Scientist: The target is a DUF3471 domain-containing protein from Hyphomicrobiales: MGRHLLDSKNPLAEPPRERVAITLDPAIYDRYVGVYSLAPEFEIAITREGSSLFAQATGQGRQEIFAENDSQFFLKVVNAQLSFDVGADGRTTGMTLHQNGIDQRAPKVAP

The starting minibinder is: NEESEEEEELKLWQMIIELIQLYNAFRNNKGDKEEFRRQLEKVKRFVKKTGKASDVVRKIIRMFEKELAAL

Backbone model:
Amino acid sequence: MGRHLLDSKNPLAEPPRERVAITLDPAIYDRYVGVYSLAPEFEIAITREGSSLFAQATGQGRQEIFAENDSQFFLKVVNAQLSFDVGADGRTTGMTLHQNGIDQRAPKVAP
Amino acid sequence: NEESEEEEELKLWQMIIELIQLYNAFRNNKGDKEEFRRQLEKVKRFVKKTGKASDVVRKIIRMFEKELAAL
């Protein structure tokens, strides 16, 4: 958590540097497939189709997410990023949603 | 008109995520109940205006209404 984007005097503080998508080995994408809980009754499901990964929030349509690196992804349609938390054994334990300058951890609740 | 539906879905995503952020901050004594209440009302108005929220989204809204009332 930081204070910096609460400073509205700098509207150009970060003209968005366009995030650059990469393509990962599907086995890496499969590591992140699963269901993550952001709040009671509200989950984000991560699914893979071919070389694409998608996020679907409860009751909404799915949105494609794009890899920046092996464990960090972003949406193109809104300014939001997902970081997957990988344990020492290589298994995903949760993800963190980065939006509005706030990080929200969502534990993995199903594969 | 498919883009219009996509724009509504995007707005709903943003509004619900912000609602959850305010709920979590408020629940952890790091936020303002009034900010949460105002965001919940914005979501409710958006859903009524568009008329297209799924039953699941409506259940989530009712859950947050109950959470607000419990305080």
């Amino acid at each position: 958590m930081g204070r910096h984007l609460l400073d509205s005097k700098n509207p150009l503080a970060e003209p968005p540097r366009e995030r650059v998508a990469i393509t990962l080995d599907p086995a890496i994408y499969d590591r992140y497939v699963g269901v993550y809980s952001l709040a009671p009754e509200f989950e984000i499901a991560i699914t893979r189709e071919g070389s694409s990964l998608f996020a679907q929030a409860t009751g909404q349509g799915r949105q494609e997410i794009f890899a920046e690196n092996d464990s960090q992804f972003f949406l193109k349609v809104v300014n939001a990023q997902l970081s997957f938390d990988v344990g020492a054994d290589g298994r995903t334990t949760g993800m963190t949603l980065h939006q509005n300058g706030i990080d929200q951890r969502a534990p993995k609740v199903a594969p | 008109n498919e883009e219009s539906e996509e724009e509504e879905e995007l707005k709903l995503w943003q509004m619900i995520i912000e609602l959850i952020q305010l709920y979590n901050a408020f629940r952890n004594n790091k936020g303002d109940k009034e900010e949460f209440r105002r965001q919940l009302e914005k979501v409710k108005r958006f859903v009524k205006k568009t008329g297209k929220a799924s039953d699941v989204v409506r259940k989530i809204i009712r859950m947050f209404e109950k959470e607000l009332a419990a305080l």

All structures and binding effects here are computed rather than measured.

Is Q21H predicted to hurt or help the binder's hold on the target?

Colleague: Neither. With glutamine or histidine at this helix 1 position, the binder has no reliable placement, so there are no contacts to compare. The starting design remains the current lead.

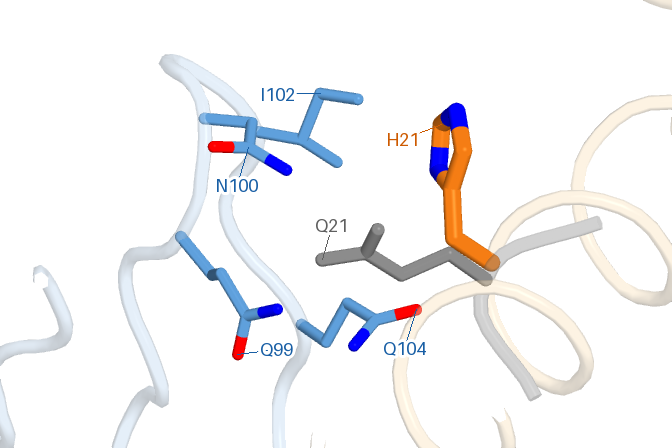
Q21H near target Q99, N100, I102 and Q104, with the old side chain gray, the new one orange and target residues blue. The close-ups each come from a single predicted structure, whose polar contacts are dashed; the text goes by what most predictions agree on, which may be fewer bonds.

Scientist: What does E18Q do to predicted binding?

Colleague: Nothing notable; it holds steady. Removing this negative charge from helix 1 leaves the docking just as uncertain, and the mutation is dropped.

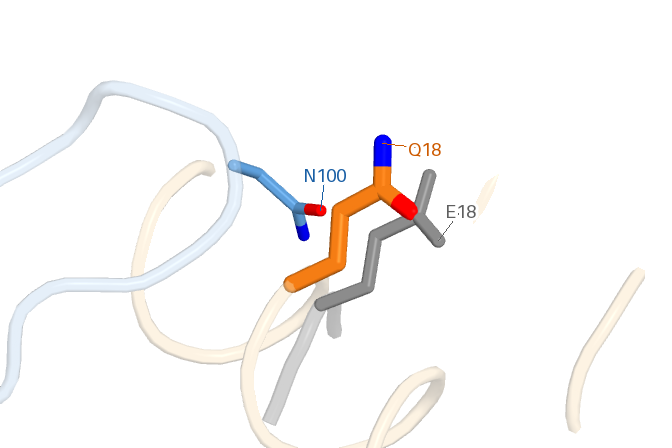
E18Q beside target N100.

Scientist: Does the W13F+I17A candidate gain or lose predicted affinity compared with the current lead?

Colleague: It gains, and becomes the current lead. The binder now docks convincingly through helix 1. Its F13 nestles against target F42, I44, A57 and L97, while the backbone of its A17 hydrogen-bonds to target Q104. Smaller side chains may let the helix settle onto these hydrophobic strands, though this candidate can't apportion the credit.

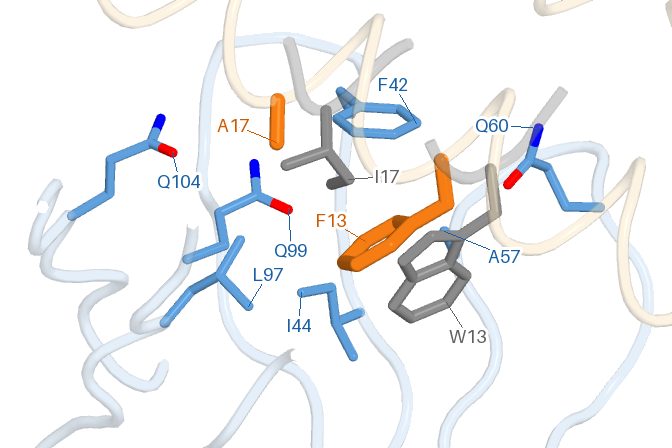
W13F+I17A with target F42, I44, A57, L97 and Q104.

Scientist: If I16Y were made, would modelled binding suffer?

Colleague: Yes, it would. Binder I16, on helix 1, rests against target F42, and with tyrosine the docking becomes uncertain. The larger ring may not fit there, so isoleucine stays.

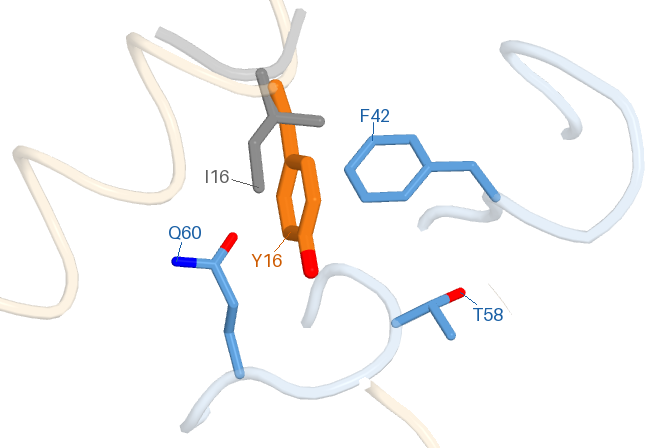
I16Y near target F42, T58 and Q60.

Scientist: Does L10F+L12M raise predicted binding?

Colleague: It doesn't; it lowers it. On helix 1, L10 lies against target Q63, L75, V77 and V78, and phenylalanine trades V77 for A80. Binder M12 leans on target Q60, which leucine only grazed. Meanwhile, binder E6, E7 and Q14 lose their packing against target Q63, V77 and V78, respectively. Added bulk may disturb the helix's seating, but neither mutation can be blamed alone. Both are dropped.

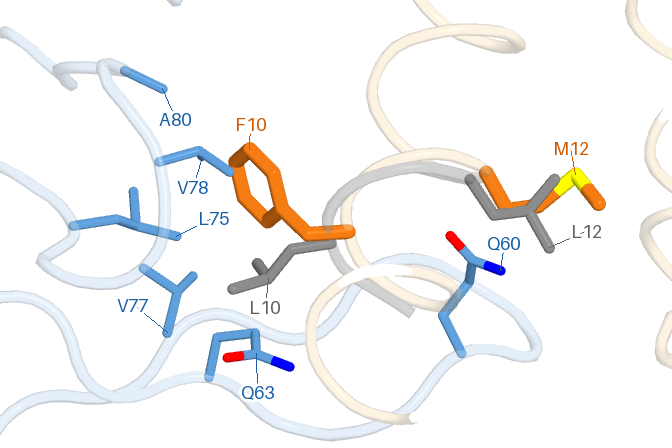
L10F+L12M with target Q60, Q63, L75, V77, V78 and A80.

Scientist: Is F13W+I60V expected to increase affinity?

Colleague: No; a decrease is expected, and the binder has no dependable placement. The pair enlarges binder F13 in its hydrophobic patch and shortens binder I60, which reaches target F42 from helix 3. Crowding, lost packing or both could be responsible.

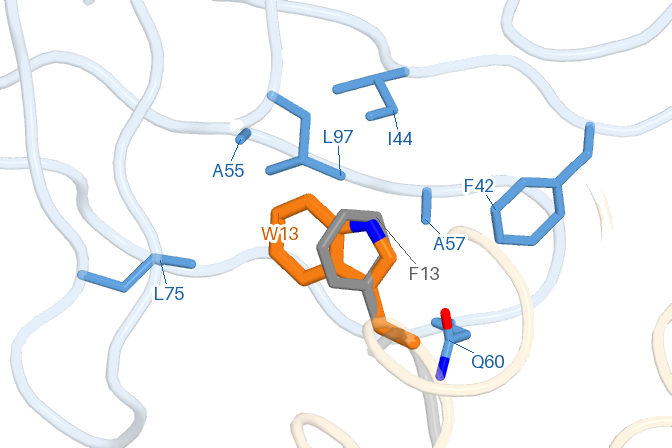
F13W among target F42, I44, A57, L75 and L97.

Scientist: Does E6F hurt or help computed binding?

Colleague: It hurts. Binder E6, early in helix 1, lies against target Q63 and V77, while the phenylalanine candidate doesn't dock convincingly. This partly polar spot may suit a flexible, charged side chain better than a rigid ring.

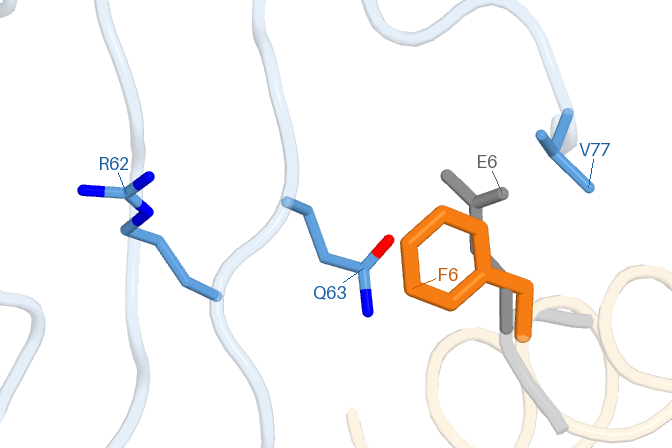
E6F near target R62, Q63 and V77.

Scientist: What is R27V predicted to do to binding?

Colleague: Nothing notable. Neither arginine nor valine keeps a lasting contact with the target from this helix 1 position, which probably explains the indifference. Arginine stays.

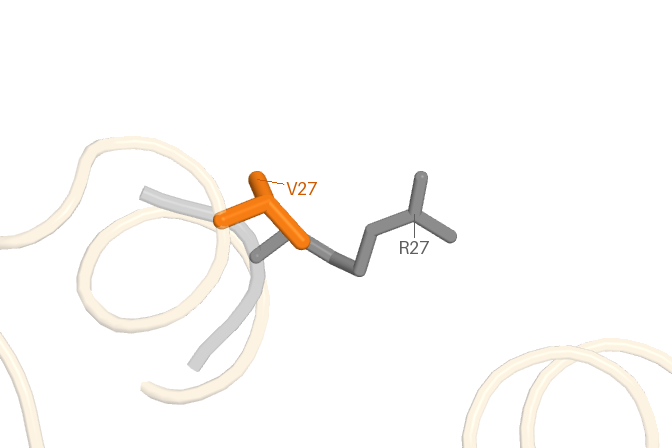
R27V, with no target residue close enough to draw.

Scientist: Does the F13M candidate gain or lose modelled affinity?

Colleague: It loses a great deal. The binder's ring meets target F42, I44, A57 and L97, and with methionine no reliable docking remains. Since methionine is also hydrophobic, the patch seems to need phenylalanine's flat, rigid shape as well as its greasiness.

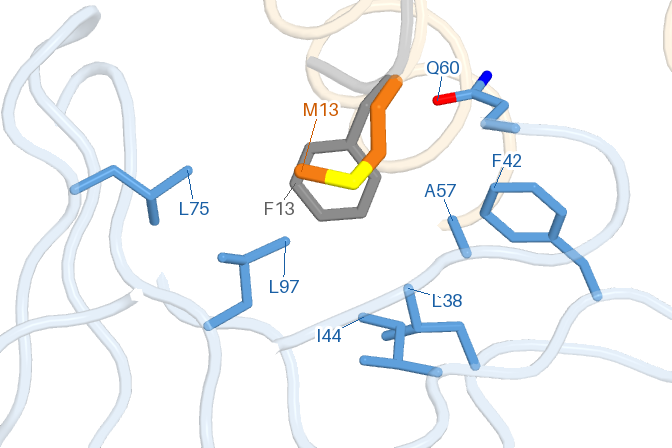
F13M among target L38, F42, I44, A57 and L97.

Scientist: With E7D, would predicted binding suffer?

Colleague: Yes. Binder E7, on helix 1, rests on target V77, which aspartate hardly reaches. The charge is unchanged, so the shorter side chain or aspartate's poorer helix-forming tendency may be the cause. Glutamate stays.

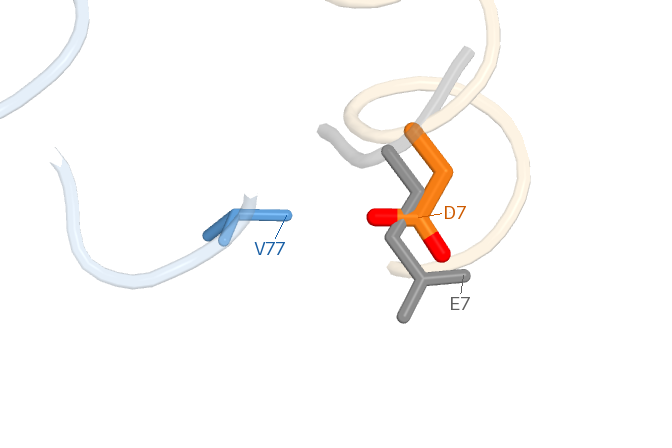
E7D beside target V77.

Scientist: Does I60L raise computed binding?

Colleague: It does, and this candidate becomes the current lead. Both side chains reach from helix 3 to target F42, so the contacts don't explain the gain. Leucine branches farther from the backbone and may suit the helix or the target's ring better.

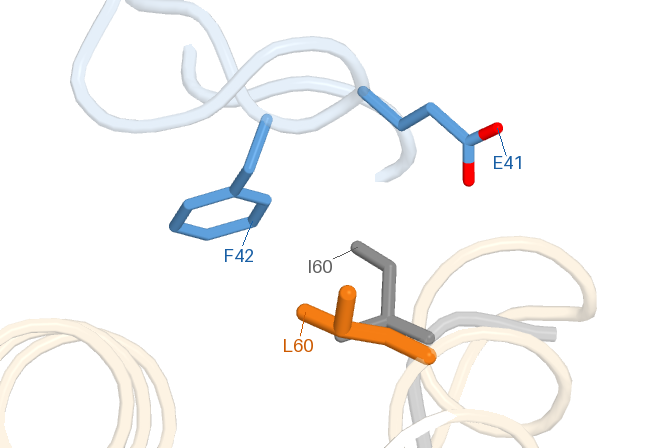
I60L beside target E41 and F42.

Scientist: Is A17F expected to increase affinity?

Colleague: No; a large decrease is expected. In place of alanine's backbone hydrogen bond to target Q104, the ring presses on target F42, I44, A57, L97 and Q99, largely the patch used by binder F13. The binder shifts, bringing its F13 against target Q60 and its V57 against target G59. Binder E7 and L10 lose target V77 and L75, respectively, and binder E9 loses its backbone bond to target Q60. The new packing apparently can't repay that displacement.

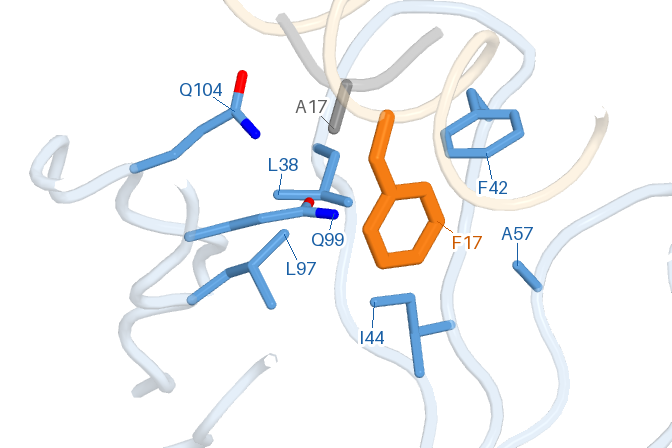
A17F with target F42, I44, A57, L97, Q99 and Q104.

Scientist: Does A17S hurt or help predicted binding?

Colleague: It hurts badly. Serine keeps the backbone bond to target Q104 and adds a hydrogen bond to target Q99, yet binder E7 and L10 again lose target V77 and L75. Even a hydroxyl may be enough to unseat the helix, or be costly to bury. Alanine stays.

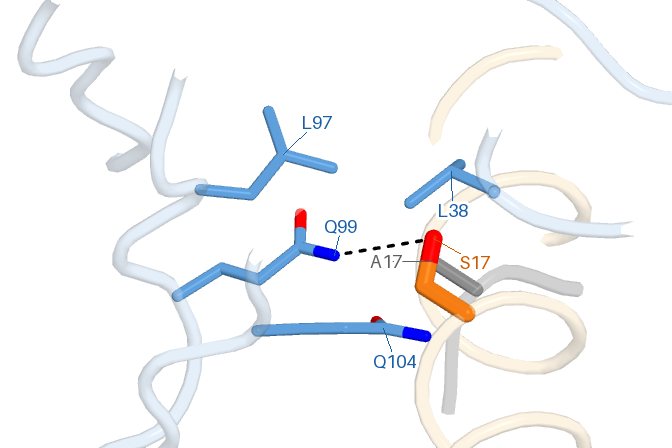
A17S with target L38, L97, Q99 and Q104.

Scientist: What does Q14D do to modelled binding?

Colleague: It weakens it sharply. Binder Q14, on helix 1, lies against target V78 and Q99. It hydrogen-bonds to the backbone of target N79, and to Q99 through both its side chain and its backbone. With aspartate, the docking is uncertain. Shorter, charged and lacking an amide donor, it probably can't sustain that network.

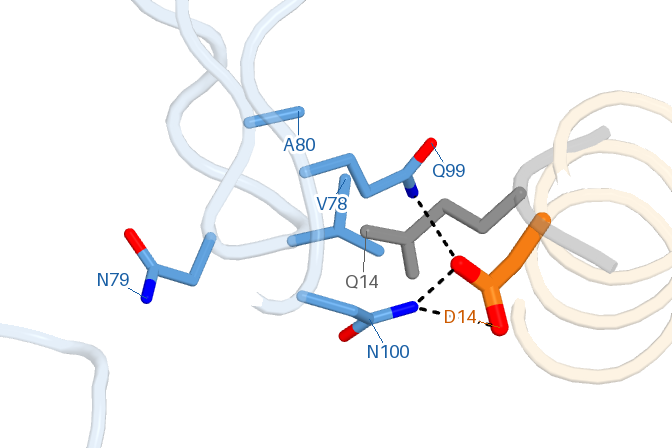
Q14D near target V78, N79 and Q99.

Scientist: Does the E7I candidate gain or lose predicted affinity?

Colleague: Neither; it is conserved, and the current lead stands. Isoleucine only brushes target V77, as aspartate did. Reduced contact alone therefore seems not to explain aspartate's penalty, and the binder apparently needs no negative charge here.

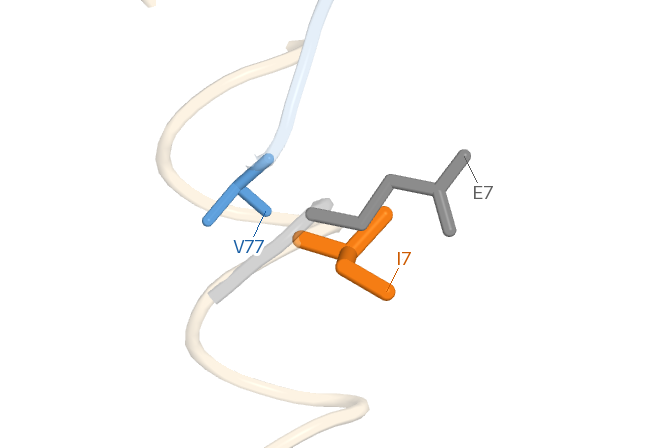
E7I beside target V77.

Scientist: If I20V were made, would computed binding suffer?

Colleague: No, it would actually improve, so the mutation is kept. On helix 1, valine retains isoleucine's contacts with target L38, A39 and F42. Binder N24 gains a hydrogen bond to the backbone of target L38, and binder V57 and M63 now meet target G59 and E41. In exchange, binder F13, Q21 and S54 give up packing against target L38, I102 and G59, respectively. Trimming the side chain may let the helices settle more favorably.

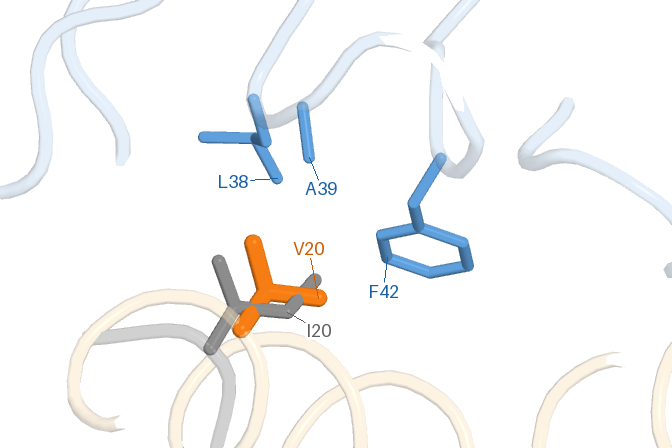
I20V against target L38, A39 and F42.

Scientist: Which design is best overall?

Colleague: The one carrying W13F+I17A+I20V+I60L. It docks confidently and is predicted to bind far better than the start: NEESEEEEELKLFQMIAELVQLYNAFRNNKGDKEEFRRQLEKVKRFVKKTGKASDVVRKLIRMFEKELAAL

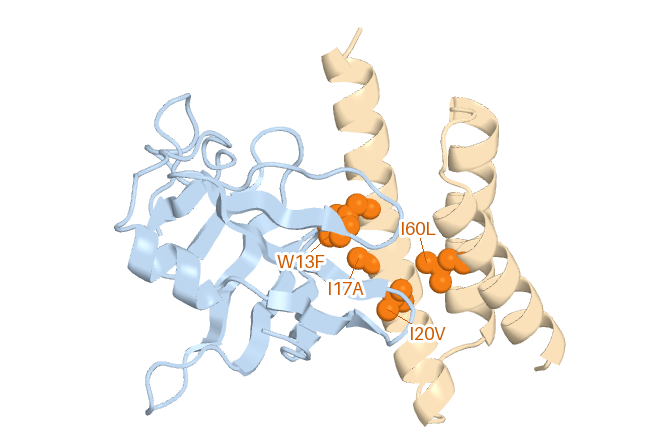
The whole final complex, with the target pale blue, the binder pale orange and side chains that differ from the start as orange spheres.

Scientist: So what does this target want from a binder?

Colleague: The predictions favor a closely fitted helix across its hydrophobic strands. On the binder, that means phenylalanine at 13 for target F42, I44, A57 and L97, glutamine at 14 to hydrogen-bond with target N79 and Q99, and tiny, nonpolar alanine at 17. Aliphatic binder residues I16, V20 and L60 gather around target F42, while binder L10 covers target L75, V77 and V78.

Around that core, the predictions favor glutamate over phenylalanine at binder position 6. Binder E9, E18, N24 and S54 supply hydrogen bonds whose individual worth in this interface is untested. Binder position 27 tolerates valine, and 7 tolerates isoleucine.

The predictions argue against methionine at binder position 13, aspartate at 7 or 14, tyrosine at 16, and added bulk or polarity at 17. Extra contacts appear to be a poor bargain when they cost helix 1 its seating near target L75 and V77.